# Reading a nanobody interface on a Trm112 family protein

The target is a Trm112 family protein from Pseudomonadota, and the binder is a nanobody numbered sequentially along its chain.

Target sequence: MSIDKNIIDIVCCPVTRLPMELMPKQKLHELNKFIKDSELVNRDGTVLVDELHEALITRDGKFAYPIENGIPILLEGHGIALSQLESA

Starting nanobody: QVQLVESGGGVVQPGRSLRLSCAASGSTSSIAVMGWYRQAPGKQRELVASIIIIIGRTNYADSVKGRFTISRDNSKNTMYLQMNSLKPEDTAVYYCYALALEYRGDEGYALKRYWGQGTQVTVSS

Folding the sequences together gives this model.
Amino acid sequence: MSIDKNIIDIVCCPVTRLPMELMPKQKLHELNKFIKDSELVNRDGTVLVDELHEALITRDGKFAYPIENGIPILLEGHGIALSQLESA
Amino acid sequence: QVQLVESGGGVVQPGRSLRLSCAASGSTSSIAVMGWYRQAPGKQRELVASIIIIIGRTNYADSVKGRFTISRDNSKNTMYLQMNSLKPEDTAVYYCYALALEYRGDEGYALKRYWGQGTQVTVSS
Repeated sequence: MSIDKNIIDIVCCPVTRLPMELMPKQKLHELNKFIKDSELVNRDGTVLVDELHEALITRDGKFAYPIENGIPILLEGHGIALSQLESA
Repeated sequence: QVQLVESGGGVVQPGRSLRLSCAASGSTSSIAVMGWYRQAPGKQRELVASIIIIIGRTNYADSVKGRFTISRDNSKNTMYLQMNSLKPEDTAVYYCYALALEYRGDEGYALKRYWGQGTQVTVSS
């Protein structure tokens, strides 16, 4: 089930309160490679194990939030810091 | 800080087995993932196997599924890679790695990567 795009315009990041957009498919693919390898944690420190079908990304590109069955999971601890994808 | 020391590499004939060990020391309570990468001559380092410490979920490269088994001994902070039915294409330097939780303030938790020194595995007649 995909997210209703009208919902994206009315939700904001629970950490920054800034607007978000649908994560582009190329970026989502990159994020899912990290999940597949068990190399990505959410803000709570939980290692992610299930690849995402959809996600929201903040417009500054710093955080992502999973969308599950068309529903954004807008819990601060479930956010994903995207600096992890820039790993040194 | 986490320190990792591998052991158990060597030269073996095809079809034989080896068991690699990786001893972790230092701030080991923060380790969320441990595993093995390998690098064959002229190739990029590739993931072989990993285990998520809390839930015990394992991940294996397709080329080693059914032949290699990752396991851990919590009482000794030691991880193992049992390598059965070894093939010449398994020849590589094997690196233990760990991903440790690091709190980064406004970003919450992230993972910091640590590497061991590597141990050579050579499979040849």

The structures and the binding outcomes alike are computed from modeled complexes of target and binder; nothing here has been measured.

## The CDR3 tip and target R43

The first variant is made from the parent, meaning the best design so far, which here is the starting nanobody. It combines D106→E with A110→G, both in CDR3. In the parent, D106 uses its backbone to hydrogen-bond target R43, while A110 rests against target Q84. The variant ranks better and becomes the new parent. E106 keeps the backbone bond to R43, G110 leaves Q84 for a slight touch on V41, and the nanobody shifts a little on the target. The smaller glycine may ease the fit of the loop, but the pair doesn't show which edit matters.

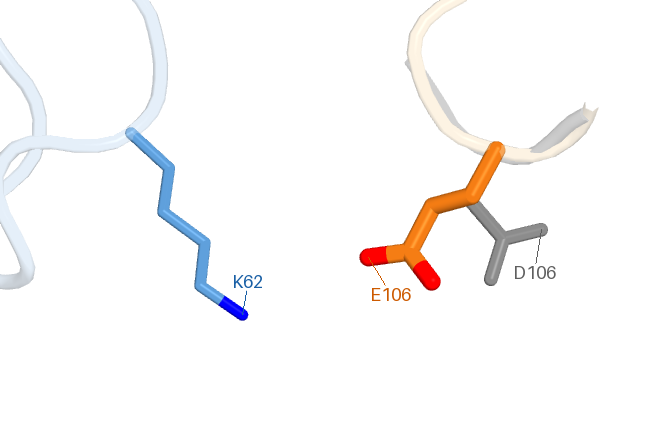
Close-up of D106→E, with the old side chain in gray, the new one in orange and target residue K62 in blue. Dashes in these pictures mark polar contacts in a single prediction; only those that persist from model to model count as bonds in the text.

The next variant joins E106→Y and Y109→E, also in CDR3. E106 holds R43 through its backbone; Y109 shares a backbone-to-backbone hydrogen bond with R43 and lays its ring against R43, D44 and G45. This variant is predicted to impair binding severely, and the parent stands. The nanobody settles in a different pose, where neither new residue keeps a steady contact with the target. A likely reason is that glutamate, smaller and charged, can't replace the broad aromatic surface of Y109.

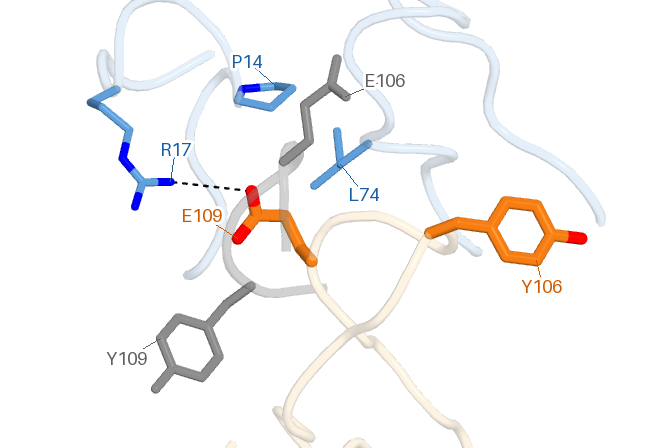
Close-up of Y109→E and E106→Y, the old binder laid onto the new pose, with target residues P14, R17 and L74.

## CDR2 beside target V49

I55→M in CDR2 is paired with L101→M in CDR3. I55 only grazes target V49, and L101 sits against target G45. The calculation disfavors this variant, so neither edit is kept. M55 now makes a fuller contact with V49 and M101 stays on G45, but Y109 loses its packing against R43. Perhaps the flexible methionine side chains gain too little to pay for that loss; which of them does the harm is unresolved.

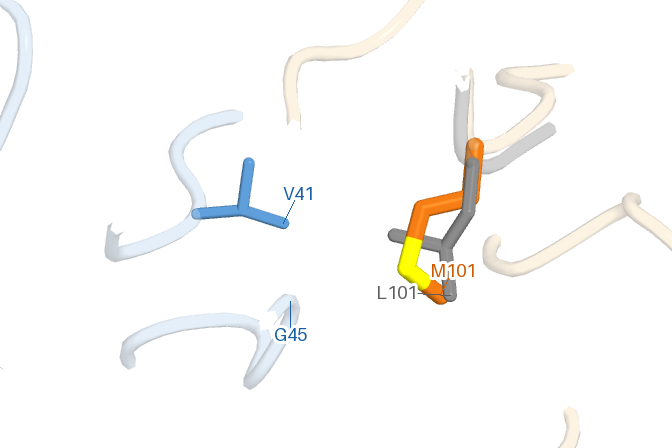
Close-up of L101→M with target residues V41 and G45.

R57→S in CDR2 comes with A100→V in CDR3. R57 lies against target V49, while A100 has no steady contact with the target. The variant is a better predicted binder, and both edits carry forward in the new parent. Yet S57 gives up the V49 contact and V100 gains none, so the contacts don't explain the improvement. One possibility is that a charged arginine gains little beside a hydrophobic valine.

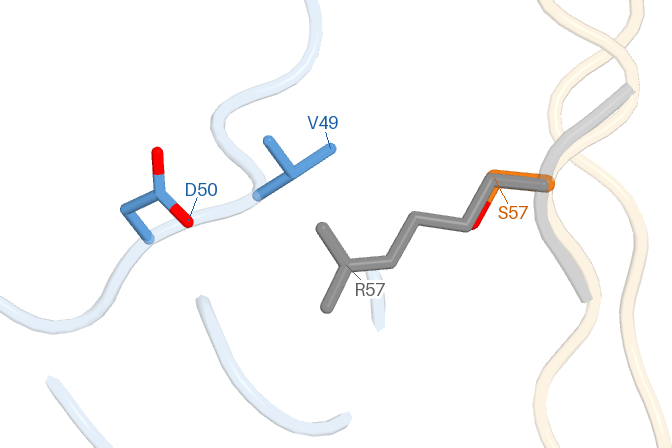
Close-up of R57→S with target residues V49 and D50.

## CDR3 from target R43 to E39

G108→W and R113→K both fall in CDR3. G108 has only a light touch on target R43, whereas R113 forms a salt bridge with target E39. Together they are predicted to diminish binding greatly, and the parent is unchanged. K113 preserves the salt bridge, and W108 reaches V15, R43, F63, G79, I80 and A81. Meanwhile E107 loses its contacts with A81 and S83, and Y109 its backbone bond to R43, although L101 gains V41. The bulky tryptophan has probably pushed its neighbors aside.

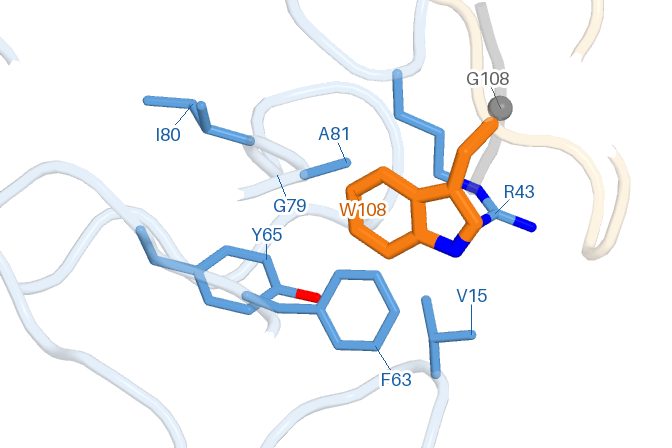
Close-up of G108→W with target residues V15, R43, F63, Y65, G79, I80 and A81.

Y97→F and L111→I are subtler CDR3 edits. Y97 makes slight contact with target E39, and L111 covers target E39, L40 and V41. The variant ranks worse, and the parent remains. F97 touches E39 as lightly as the tyrosine did, while I111 holds E39 and V41 but loses L40. Isoleucine is as hydrophobic as leucine but shaped differently, which may explain the poorer cover.

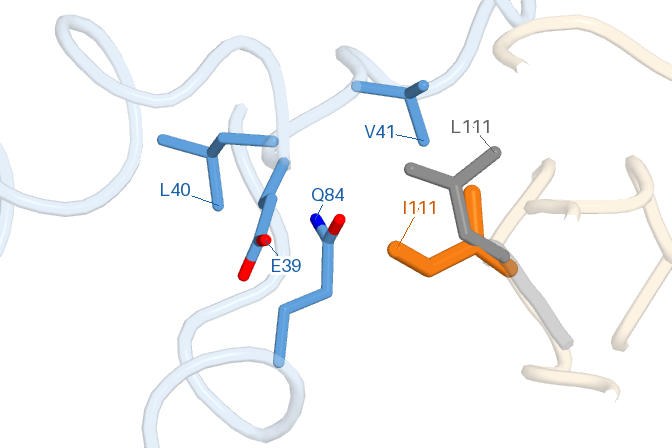
Close-up of L111→I with target residues E39, L40, V41 and Q84.

## CDR1 on target V47, with CDR3 alongside

V33→S in CDR1 is tried with L99→R in CDR3. V33 packs against target V47, and L99 against target E39. This is a much poorer predicted binder, and the edits are dropped. R99 stays on E39 and adds a salt bridge, but S33 leaves V47 for a glancing touch on S38, and framework residue L47 loses target D37. Small, polar serine is a weak substitute for valine's hydrophobic contact, and the added salt bridge evidently doesn't compensate.

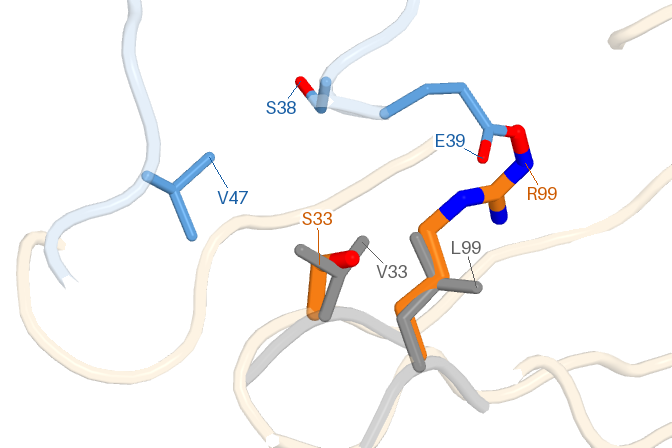
Close-up of L99→R and V33→S with target residues S38, E39 and V47.

E106→D, which restores the starting residue, is combined with K112→A, again in CDR3. E106 bonds R43 through its backbone, and K112 has no steady target contact. The calculation finds essentially no difference, and the parent is retained. D106 keeps the same backbone bond, and A112 is as uninvolved as the lysine. That fits a position where the backbone, rather than the length of an acidic side chain, does the work.

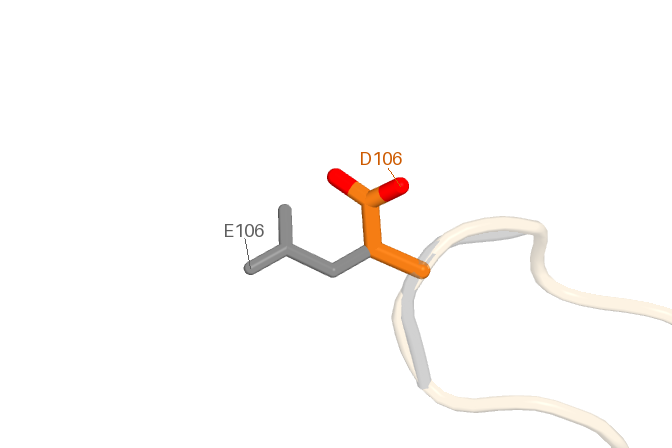
Close-up of E106→D, with no target residue close enough to be drawn.

G108→S and L111→V form another CDR3 pair. G108 brushes R43, and L111 spans E39, L40 and V41. The variant is strongly disfavored by the calculation, leaving the parent in place. S108 packs on R43 and L101 gains V41, but V111 keeps only V41 of its three contacts. Valine's smaller side chain probably covers too little, though the serine may share the blame.

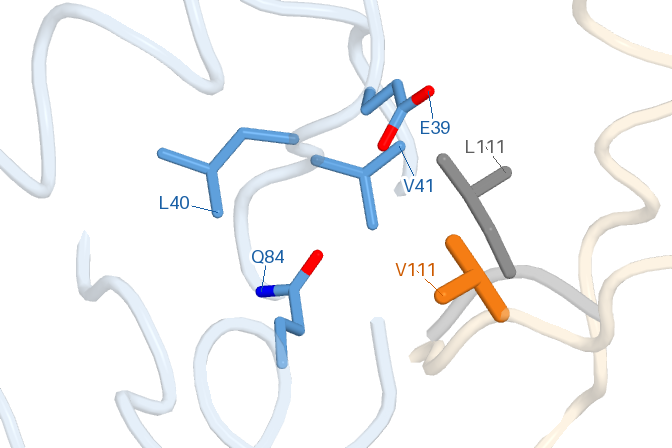
Close-up of L111→V with target residues E39, L40, V41 and Q84.

V33→W places a large ring in CDR1, and G108→W another in CDR3. They replace V33's packing on V47 and G108's light touch on R43. Predicted binding drops sharply, so the parent holds. The model doesn't settle on a reliable pose, leaving no new contacts to interpret. Crowding is the likely problem, since both side chains are far larger than those they replace.

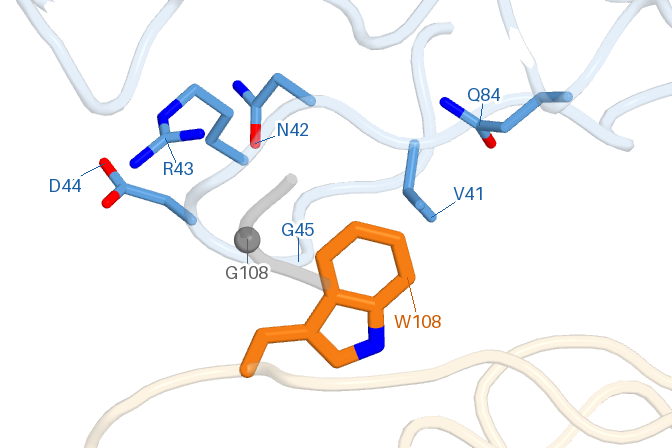
Close-up of G108→W, the variant laid onto the earlier design's pose, with target residues V41, N42, R43, D44, G45 and Q84.

## L99, E107 and their neighbors

L99→Y and V100→T are adjacent edits in CDR3. L99 packs on target E39; V100 has no steady target contact. The pair ranks worse than the parent, which is kept. The pose changes: Y99 now lies against I7 and its side chain hydrogen-bonds the backbone of G70, while T100 remains without a steady contact. Tyrosine's greater size and polarity may not suit the place leucine held.

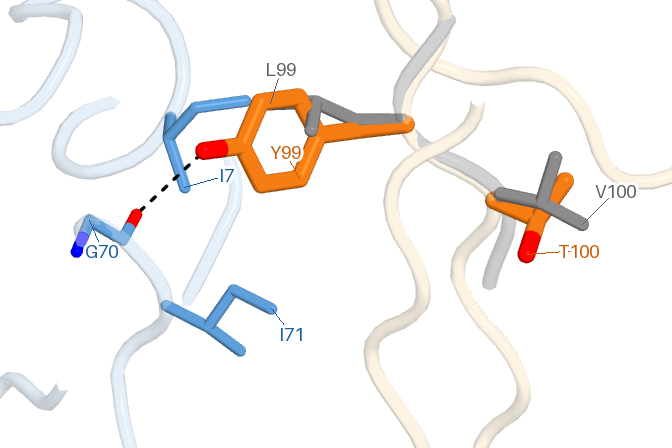
Close-up of L99→Y and V100→T, the old binder laid onto the new pose, with target residues I7, G70 and I71.

A32→I in CDR1 is joined to E107→D in CDR3. A32 barely meets target V47. E107 bonds R43 through its backbone, packs on A81 and hydrogen-bonds S83. The variant is predicted to impair binding, and the parent goes on unaltered. I32 packs on V47, but V33 loses that contact and L111 loses L40. D107 keeps A81 and S83 but not the backbone bond to R43. The larger isoleucine may simply have taken V33's place.

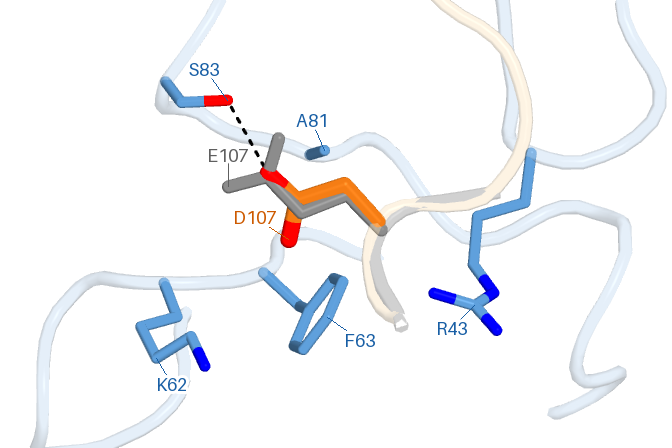
Close-up of E107→D with target residues R43, K62, F63, A81 and S83.

## N59 at target K36, and the CDR3 glycines

N59→Q in CDR2 accompanies G108→Q in CDR3. The side chain of N59 hydrogen-bonds the backbone of target K36, and G108 lightly touches R43. The variant ranks far worse, and neither glutamine is adopted. With no dependable pose, the new contacts can't be read. Glutamine shares asparagine's polarity but is longer, so size is a plausible cause at both positions.

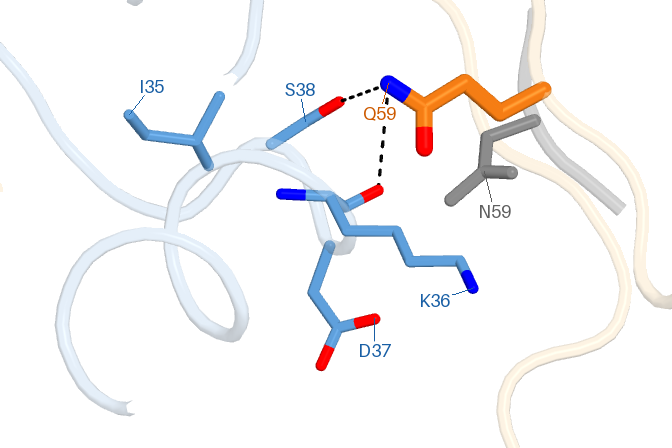
Close-up of N59→Q with target residues I35, K36, D37 and S38.

G108→L and G110→P replace two nearby CDR3 glycines. In the parent, G108 skims R43 and G110 skims V41. The result is a far poorer predicted binder, and the parent survives. In a different pose, L108 makes only slight contact with L74, and P110 has no steady contact. Both replacements are bulkier than glycine, which may be enough to disturb the loop.

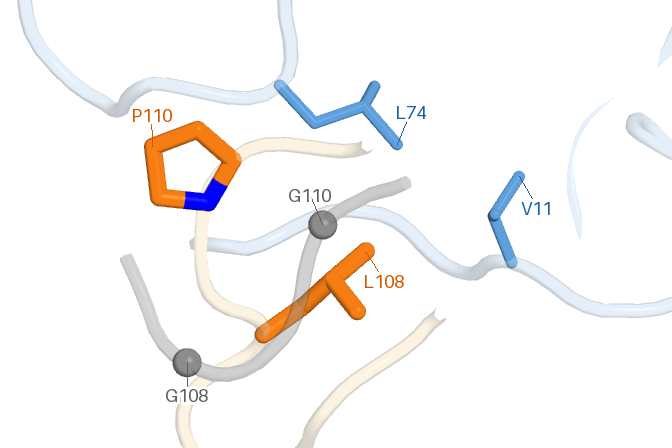
Close-up of G108→L and G110→P, the old binder laid onto the new pose, with target residues V11 and L74.

N59→I in CDR2 is tested with L101→M in CDR3. N59's side chain holds the backbone of K36, and L101 packs on G45. The variant is predicted to weaken binding heavily, so the parent is kept. I59 packs on D37 instead, while M101 keeps G45 and adds V41. Isoleucine's side chain can't form a hydrogen bond, a likely cost here, though the methionine could contribute.

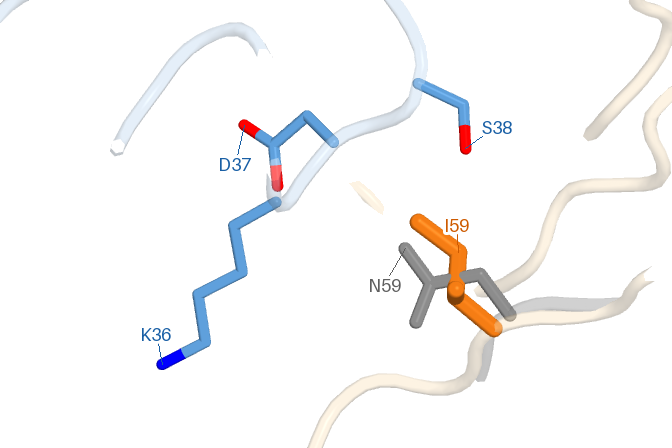
Close-up of N59→I with target residues K36, D37 and S38.

S57→R brings arginine back to CDR2, alongside E106→D in CDR3. S57 has no steady target contact, and E106 bonds R43 through its backbone. The calculation ranks the variant worse, and the parent is not replaced. R57 packs on V49 once more, and D106 keeps the backbone bond. Since E106→D made no real difference beside K112→A, the charged arginine is the likelier culprit.

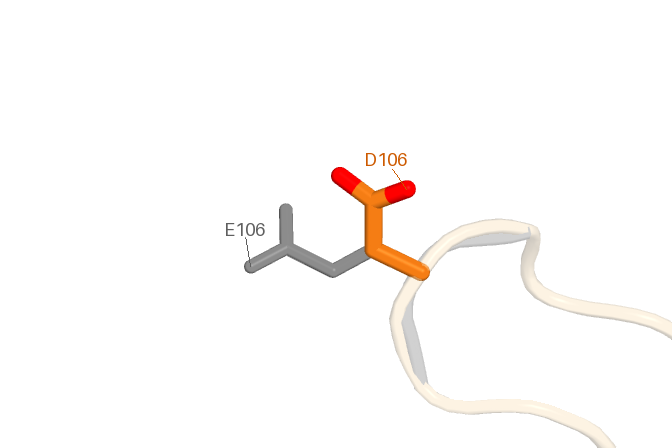
Close-up of E106→D, with no target residue close enough to be drawn.

## The final complex

The overall best is the variant that introduced R57→S and A100→V on top of D106→E and A110→G. It ranks far better than the starting nanobody, and its interface is modeled with confidence.

Final nanobody: QVQLVESGGGVVQPGRSLRLSCAASGSTSSIAVMGWYRQAPGKQRELVASIIIIIGSTNYADSVKGRFTISRDNSKNTMYLQMNSLKPEDTAVYYCYALVLEYRGEEGYGLKRYWGQGTQVTVSS

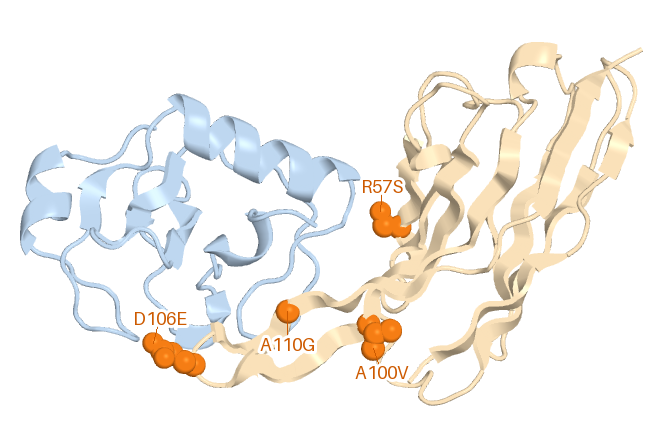
The whole final complex, target in pale blue and binder in pale orange, with side chains that differ from the start as orange spheres.

## What this target wants from a binder

The predictions favor a hydrophobic patch facing target E39 to V47. Leucine is preferred at L99, L101 and L111, where even similar replacements fall in losing pairs, and a mid-sized hydrophobic residue at V33, where serine and tryptophan both do. Around it, they favor N59 for its side-chain bond to the backbone of K36, Y109 for its aromatic contact with R43 to G45, and E107 for reaching R43, A81 and S83. R113 supplies a salt bridge to E39; lysine keeps that bridge, but its effect on predicted binding was never isolated.

The steadiest warning concerns G108: every larger residue tried there belongs to a variant that ranks far worse, though always with a second edit. Glycine also looks suitable at 110, while position 106 appears to accept either acid. At 57, serine is favored over arginine despite touching less. Added contacts, then, are a poor guide by themselves: the predictions disfavor bulk at G108, and new packing or charge that costs the contacts around it.